# Nanobody designs against a Massilia zinc-finger protein

The target was a transcription factor zinc-finger domain-containing protein from unclassified Massilia.

Target sequence: MEAYWYKVCPRCDGQGRLVICKRSDNGALFFHCDECEAAWNTAPEIGDPGKVFMGLDIPATRAGMDDIARHGWTQYAKKPYHK

Starting nanobody, numbered sequentially along the chain: EVQLVESGGGLVQPGGSLRLSCAASGFTDGVYSMSWVRQAPGKGLEWVSYINVRTGRTNYADSVKGRFTISRDNSKNTLYLQMNSLRAEDTASYYCARREDGGILRTVWGQGTLVTVSS

The two are predicted to dock like this:
Amino acid sequence: MEAYWYKVCPRCDGQGRLVICKRSDNGALFFHCDECEAAWNTAPEIGDPGKVFMGLDIPATRAGMDDIARHGWTQYAKKPYHK
Amino acid sequence: EVQLVESGGGLVQPGGSLRLSCAASGFTDGVYSMSWVRQAPGKGLEWVSYINVRTGRTNYADSVKGRFTISRDNSKNTLYLQMNSLRAEDTASYYCARREDGGILRTVWGQGTLVTVSS
């Protein structure tokens, strides 16, 4: 299954990549760092320490292009995620 | 299944030190960061530190940088948080956390250990 990432994570000094993920409970999309586990619900909130969350108890998967397009997030799906 | 158990909390004077431990069992194969997160009474969760268990890379919240050190002992599957120069603001329940990826991303939390810094 293909996945996509948007930009490097500001919390871990660019070591991680913010992967577009989908919550299993409601299908909402969010950004998740594959290194330090930081997450943000929307692109404008990325890097805001007051909007970051982690310890997401709700299961999620990496979002595919169908979900990304359905949510109008194609502008954030900049690069294919391989890892 | 992965299980995390924190220990080492207690009552300590300002300026004192404590070392927290997080014993982990049931790890699946893979490389993930482990983190310390704290919650002060009546407040939200605050990320404290992470370590990449494969590379050893670390980072810290600005509020604890220079005073706290995250480390791990792979032979014992144990994560540590050395807390020095403790302040009243560090009073919180401290949790270790690990994100698991078995096709579905999940976060495993410990039950927490209470640290009280009081003069």
């Amino acid at each position: 299954m293909e996945a996509y990432w948007y930009k490097v994570c500001p919390r871990c000094d660019g070591q991680g990549r913010l992967v577009i993920c989908k919550r299993s409970d409601n299908g909402a999309l969010f950004f998740h760092c594959d290194e330090c586990e930081a997450a943000w619900n929307t692109a404008p909130e990325i890097g805001d320490p007051g909007k970051v969350f982690m310890g997401l108890d709700i299961p999620a998967t990496r979002a595919g292009m169908d979900d990304i397009a359905r949510h109008g997030w194609t502008q954030y799906a900049k690069k294919p995620y391989h890892k | 299944e992965v299980q995390l158990v924190e220990s080492g909390g207690g009552l300590v004077q300002p300026g004192g030190s404590l070392r927290l431990s997080c014993a982990a069992s049931g790890f699946t194969d893979g490389v993930y960061s482990m983190s310390w997160v704290r919650q002060a009474p009546g407040k939200g969760l605050e990320w404290v530190s992470y370590i990449n268990v494969r590379t050893g890379r670390t980072n810290y919240a600005d509020s604890v940088k220079g005073r706290f050190t995250i480390s791990r002992d792979n032979s014992k599957n144990t994560l540590y948080l050395q807390m020095n120069s403790l302040r009243a603001e560090d009073t919180a329940s401290y949790y270790c956390a690990r994100r698991e990826d078995g096709g579905i991303l999940r976060t495993v939390w410990g039950q927490g250990t209470l640290v009280t810094v009081s003069s």

All structures and effects described here are computational predictions, and none has been checked by experiment.

1. N52V, in CDR2, was predicted to impair binding. The binder's Asn52 had donated a hydrogen bond to the target's Glu35, and with valine there the complex could not be modelled reliably. Valine has no polar group to offer a carboxylate, which probably explained the loss. The starting design remained the parent.

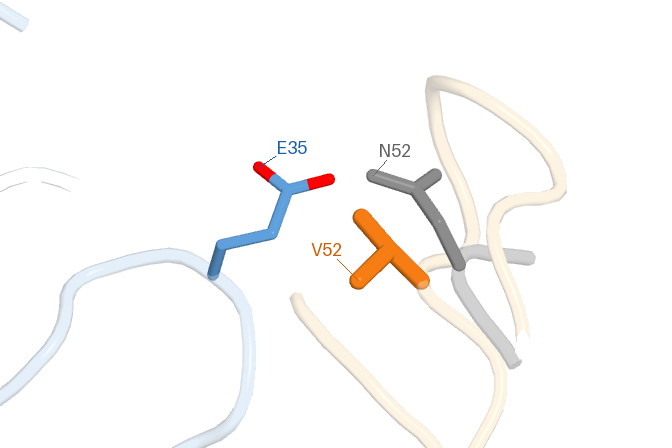
N52V beside the target's Glu35, with the old side chain in gray, the new one in orange and target residues in blue. Dashes in these pictures mark polar contacts in a single prediction; some don't hold up in repeat predictions, and the text doesn't count them.

2. I104E, in CDR3, left predicted affinity about the same. Isoleucine had rested against the target's Pro59, whereas glutamate hydrogen-bonded to the target's Ser24 and lay along Thr61. Elsewhere, CDR2 lost a salt bridge to the target's Glu35 and a hydrogen bond to Asp13, so gains and losses may have cancelled. The edit was not kept.

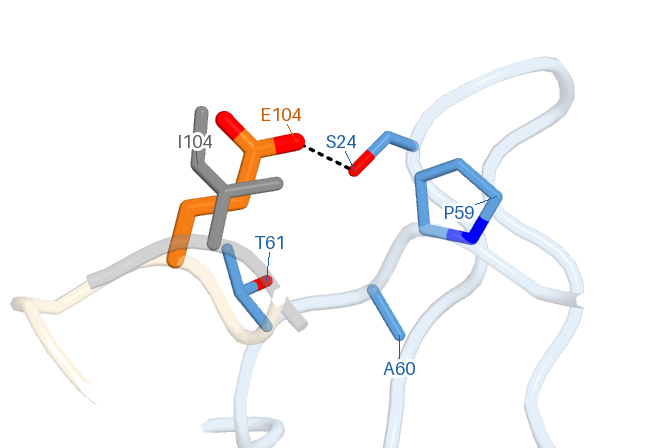
I104E with the target's Ser24, Pro59, Ala60 and Thr61.

3. S33T in CDR1 and T55S in CDR2 were together predicted to be tolerated, with no real gain. The binder's Ser33 had only grazed the target's Glu35 and Glu37, and the slightly larger threonine settled against Glu35. Binder position 55 made no lasting contact as either residue. The parent stayed as it was.

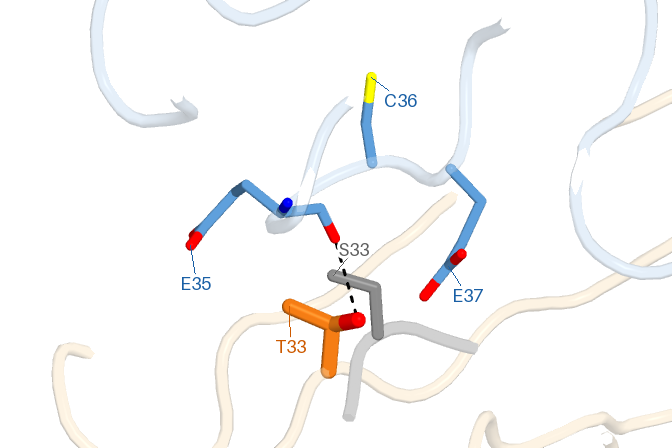
S33T with the target's Glu35, Cys36 and Glu37.

4. R99G with R106Y, both in CDR3, underperformed badly in silico. The binder's Arg99 had lain against the target's His32 and Glu37, hydrogen-bonding to the former and forming a salt bridge with the latter, while Arg106 had no stable partner. The variant had no dependable binding mode. Stripping the side chain from position 99 seemed the likelier cause, although the tyrosine could have contributed.

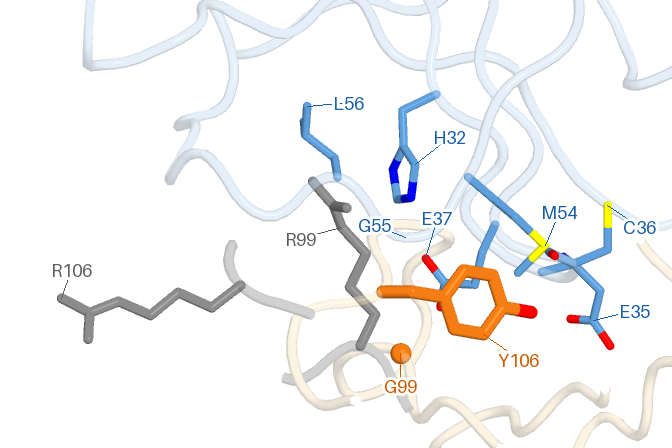
R99G and R106Y laid onto the earlier design's pose, with target residues including His32, Glu37 and Leu56.

5. S33T on its own made no appreciable difference to predicted binding. Threonine again leaned on the target's Glu35, while the salt bridge from the binder's Arg57 to that glutamate disappeared. An extra methyl group evidently offered little in this pose, and the starting design was still the parent.

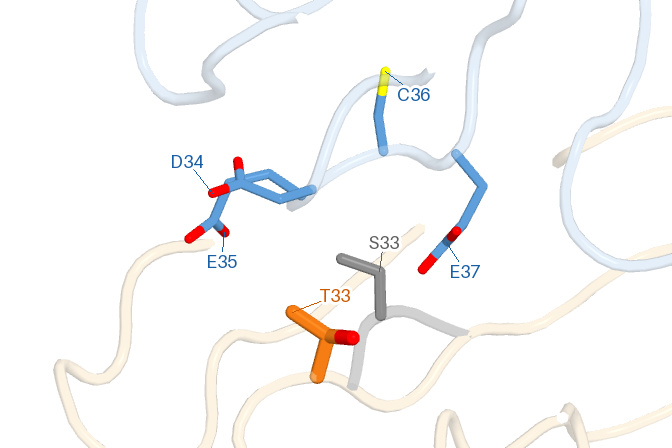
S33T with the target's Asp34, Glu35, Cys36 and Glu37.

6. With S33T joined by Y50L in CDR2, predicted affinity rose. The binder's Tyr50 had covered the target's Cys12, Glu35 and Cys36; the smaller leucine sat against Cys36 and Glu37, and the pose shifted. Thr33 now nestled against the target's Glu37 and hydrogen-bonded to it, and the binder's Tyr32 and Asn52 both reached the target's Asp34. Since S33T alone had been neutral, the leucine probably made the difference, perhaps by letting CDR1 settle into a better position, though it may have needed the threonine. This design became the parent.

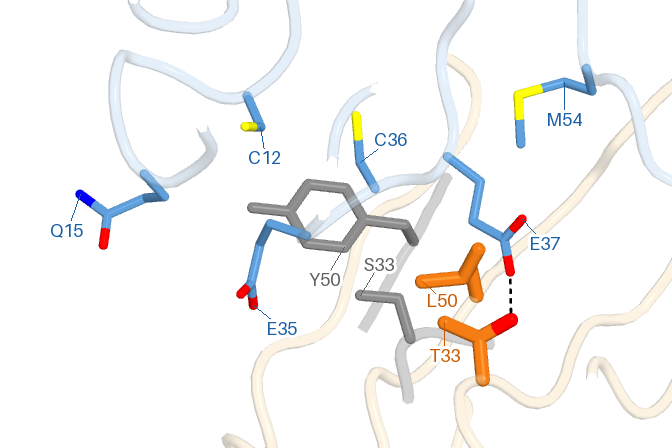
Y50L and S33T with target residues including Cys12, Glu35, Cys36 and Glu37.

7. L50K was predicted to be severely damaging. The lysine looked well matched to this acidic patch, forming a salt bridge with the target's Glu37 and hydrogen bonds to the backbone of Asp34 and Glu35. However, leucine's contact with the target's Cys36 was gone, the binder's Thr33 lost its hydrogen bond to Glu37, and Tyr32 no longer rested on Asp34 or Glu37. The new bonds probably failed to repay the cost of burying a charge and disturbing CDR1, and leucine stayed.

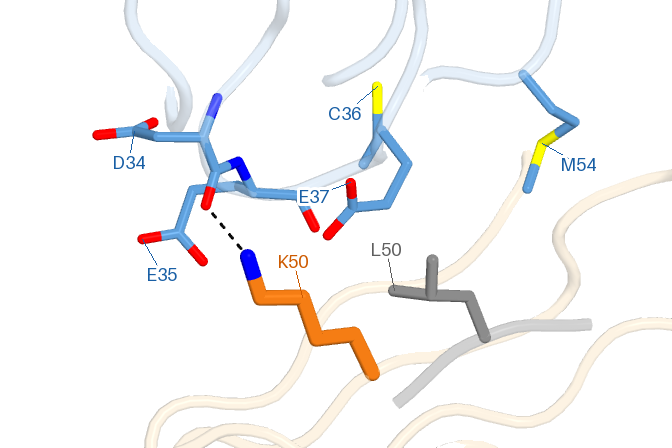
L50K with target residues including Asp34, Glu35, Cys36 and Glu37.

8. T55S in CDR2 combined with R99L in CDR3 outperformed the parent in silico. Serine preserved the hydrogen bond that the binder's Thr55 had by now made to the target's Glu35. Leu99 stayed against the target's Glu37 but gave up arginine's salt bridge and its hydrogen bonds to the backbone of Gly55 and Ile58, while the binder's Leu105 gained contact with the target's Leu56. The salt bridge was thus dispensable, and a compact nonpolar residue may have been easier to bury. Neither edit was tested alone, and both were carried forward.

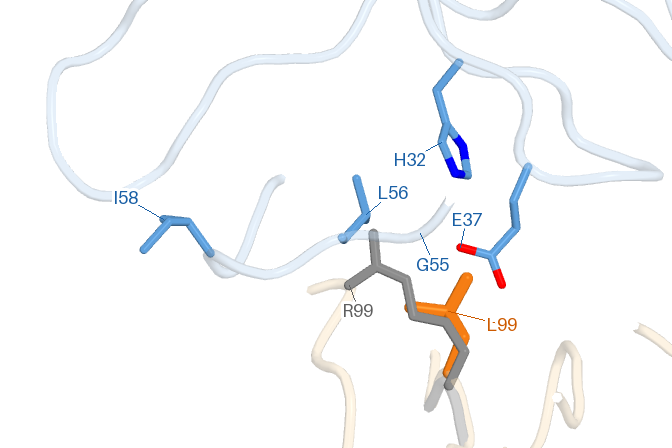
R99L with the target's His32, Glu37, Gly55, Leu56 and Ile58.

9. Predicted affinity fell steeply with T33S in CDR1 and L105G in CDR3. The binder's Thr33 had held the target's Glu37, and Leu105 had touched the target's Leu56 while pairing backbone to backbone with Ala60, a strand residue. No convincing complex emerged for the variant. Glycine removes the hydrophobic side chain and loosens the backbone, which could have undone that pairing, but the serine's share was unknown. Both edits were discarded.

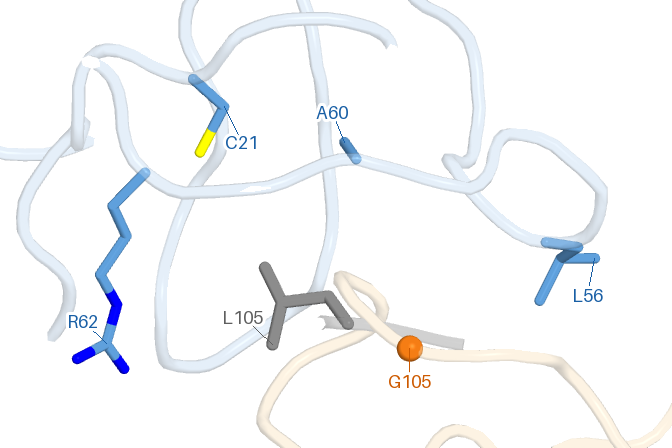
L105G with the target's Cys21, Leu56, Ala60 and Arg62.

10. D101K, in CDR3, was predicted to impair binding greatly. The binder's Asp101 had formed salt bridges with the target's Arg62 and Lys83, and after the charge reversal the nanobody could not be placed with any certainty. Lysine presumably turned attraction into repulsion at this basic spot, so the parent kept its aspartate.

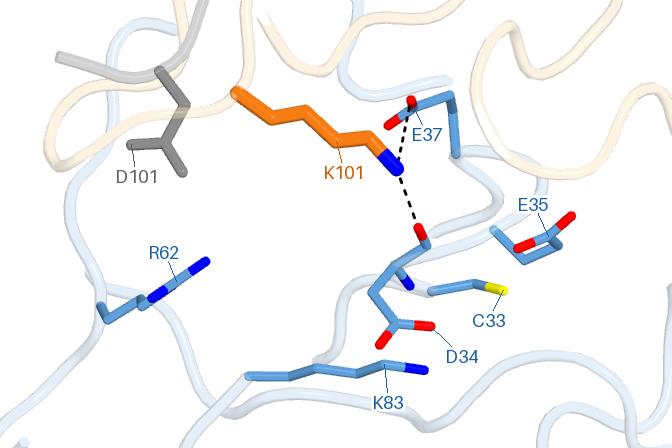
D101K with target residues including Arg62 and Lys83.

11. The neighbouring CDR3 edits I104E and L105M were predicted to be advantageous. The binder's Ile104 had only brushed the target, whereas glutamate hydrogen-bonded to the target's Ser24 and lay over Pro59 and Thr61. Met105 retained leucine's contact with the target's Leu56 and the backbone pairing with Ala60, and its longer, flexible chain also reached Arg62. The binder's Thr107 added a main-chain hydrogen bond with Leu56, suggesting that CDR3 fitted more closely along this stretch. I104E had been neutral earlier, but in a different parent, so the credit could not be divided. This became the new parent.

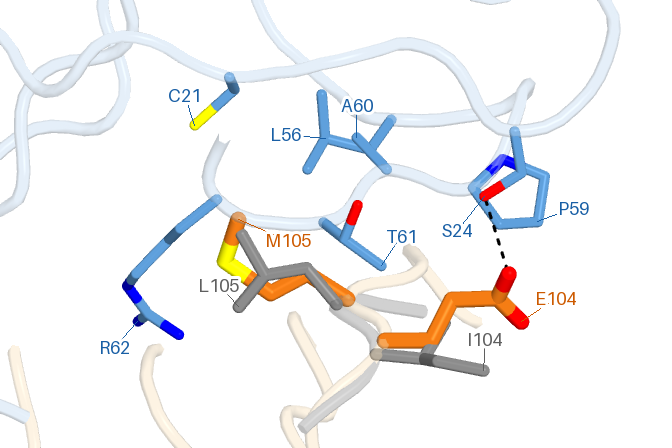
L105M and I104E with target residues including Ser24, Leu56, Pro59, Ala60, Thr61 and Arg62.

12. Y32H in CDR1 with S55R in CDR2 underperformed in silico. The binder's Tyr32 had rested on the target's Asp34 and hydrogen-bonded to its backbone; the shorter histidine made no persistent contact, and Thr33 also let go of the target's Glu37. Arg55 replaced serine's hydrogen bond to the target's Glu35 with a salt bridge, but came close to the like charge of the target's Arg17. Either the weakened CDR1 grip or that repulsion could have been responsible, and neither edit was retained.

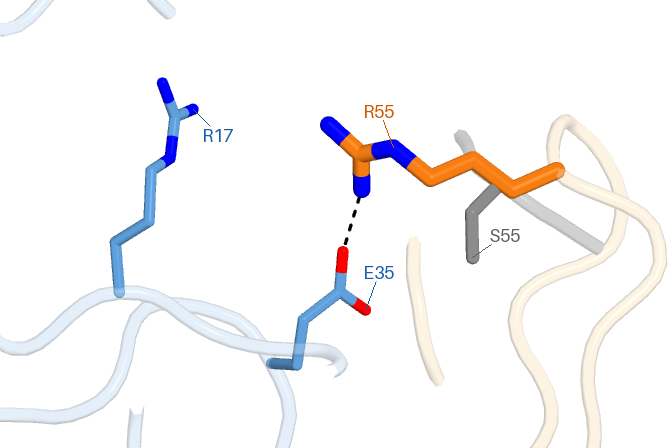
S55R with the target's Arg17 and Glu35, the old binder laid onto the new pose.

13. For N52H with S55G, both in CDR2, predicted affinity dropped sharply. The binder's Asn52 had hydrogen-bonded to the backbone of the target's Asp34 and Glu35. Histidine still bonded to Glu35 but lost those backbone interactions, glycine could not replace the hydrogen bond from Ser55 to Glu35, and the binder's Tyr32 came away from Asp34. The small polar side chains appeared to suit this target loop better, though their separate roles were unresolved. The parent was unchanged.

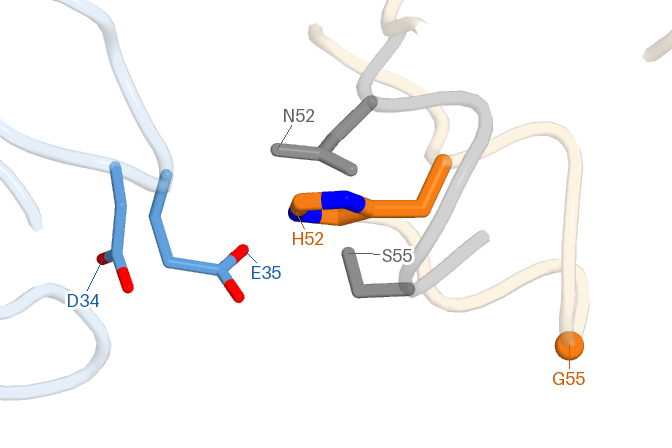
N52H and S55G with the target's Asp34 and Glu35.

14. S35M in CDR1 together with L99Y in CDR3 was predicted to be very damaging. Binder position 35 hardly met the target as either serine or methionine. Tyr99 gained a hydrogen bond to the target's His32 and kept contact with Glu37, but lost leucine's contact with Leu56. The binder's Tyr32 also left the target's Asp34, and Trp47 left Gly55. Two bulkier side chains may have pushed the surfaces out of register, and the pair was dropped.

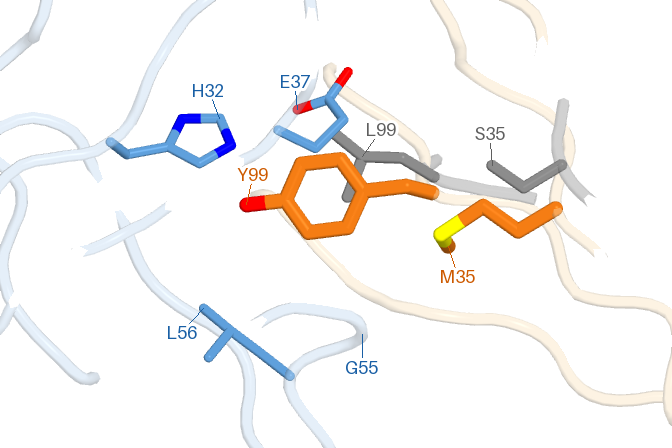
L99Y and S35M with the target's His32, Glu37, Gly55 and Leu56.

15. T33S in CDR1 and M105I in CDR3 fell far below the parent in silico. Each kept its hydrogen bonding, Ser33 to the target's Glu37 and Ile105 to the backbone of Ala60. What went was nonpolar contact: threonine's with Glu37, and methionine's with the target's Leu56 and Arg62. The binder's Tyr32 again lost Asp34. Hydrogen bonds alone were apparently not enough, but as in design 9 the two positions changed together and neither could be singled out. Both edits were left behind.

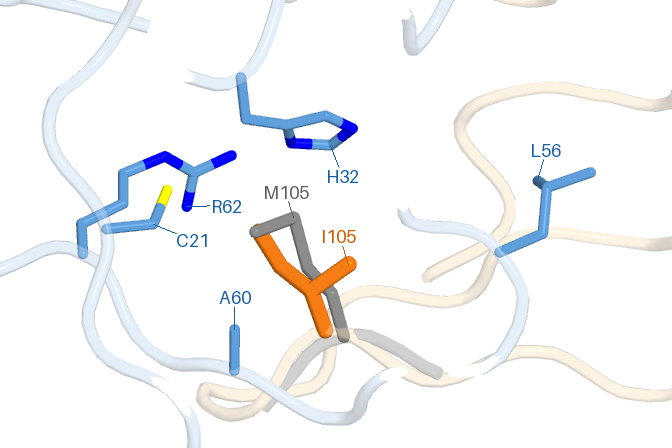
M105I with target residues including Leu56, Ala60 and Arg62.

16. R57F, in CDR2, was predicted to improve binding. The binder's Arg57 had hydrogen-bonded to the target's Gln15 and lain against Gln15 and Glu35. Phenylalanine gave up the hydrogen bond but covered both residues and extended over the target's Cys12 and Cys36, while the binder's Asn52 gained a hydrogen bond to the Glu35 side chain. A flat, nonpolar ring probably suited the sulfur-rich surface better than a charged chain did. This design took over as parent.

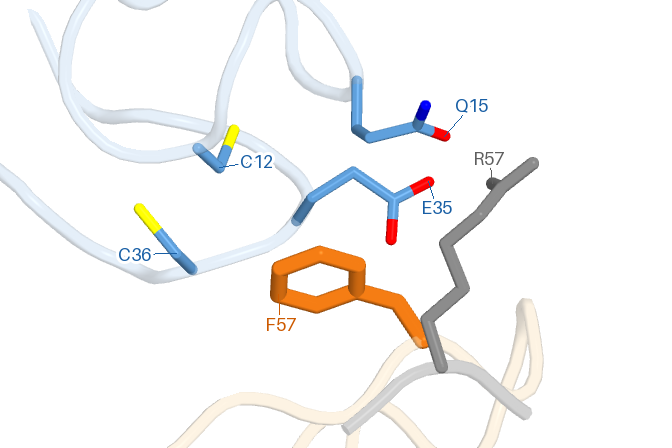
R57F with the target's Cys12, Gln15, Glu35 and Cys36.

17. Y32R in CDR1 with G103T in CDR3 brought a large fall in predicted affinity. The binder's Arg32 kept the hydrogen bond to the backbone of the target's Asp34 but lost the snug contact of the tyrosine ring. The pose shifted, and the binder's Thr33 moved from the target's Glu37 to Glu35. Binder position 103 scarcely touched the target before or after, so contacts did not reveal its role, although threonine may have restricted a bend that glycine allowed. Neither edit was adopted.

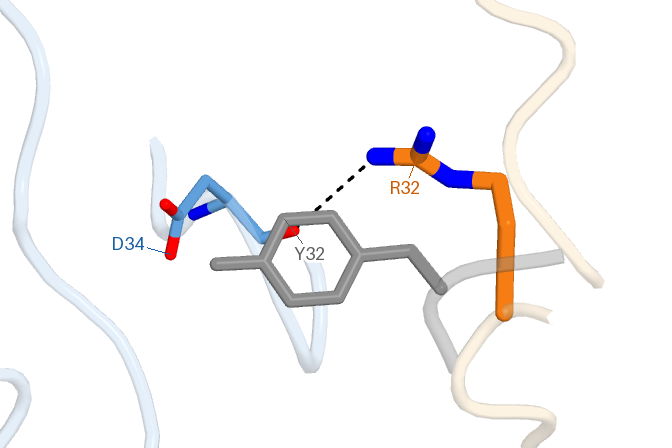
Y32R with the target's Asp34, the old binder laid onto the new pose.

Design 16 was the best overall. It carried S33T, Y50L, T55S, R57F, R99L, I104E and L105M, had a confidently modelled interface, and was predicted to bind far better than the starting nanobody.

Final sequence: EVQLVESGGGLVQPGGSLRLSCAASGFTDGVYTMSWVRQAPGKGLEWVSLINVRSGFTNYADSVKGRFTISRDNSKNTLYLQMNSLRAEDTASYYCARLEDGGEMRTVWGQGTLVTVSS

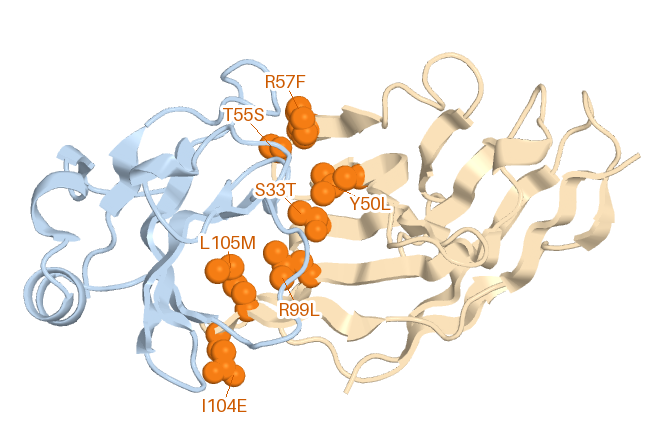
The whole final complex, with the target in pale blue, the binder in pale orange and the side chains that differ from the start as orange spheres.

Around the target's acidic stretch from Asp34 to Glu37, the predictions favored close packing and neutral hydrogen-bonding groups. On the binder, that meant tyrosine at 32 against Asp34, threonine at 33 against Glu37, and asparagine at 52 and serine at 55 beside Glu35. Nonpolar residues completed the patch, with leucine at 50 and 99 next to Glu37 and phenylalanine at 57 over the target's Cys12 and Cys36.

Along the target's segment from Met54 to Arg62, the preferred designs paired the backbone of binder residues 105 and 107 with Ala60 and Leu56. They had methionine at 105 spanning Leu56 and Arg62, glutamate at 104 reaching the target's Ser24, and an acid at 101 facing Arg62. The binder's framework residues Trp47 and Trp109 also met this segment but were never varied.

The clearest things to avoid, from single edits, were valine at binder position 52 and lysine at 50 or 101. Paired edits also argued, less directly, against replacing the binder's Tyr32, putting glycine at 99 or 105, and adding bulk at 35 and 99. Although the target offered several carboxylates, the predictions favored a close fit around them over new salt bridges to them.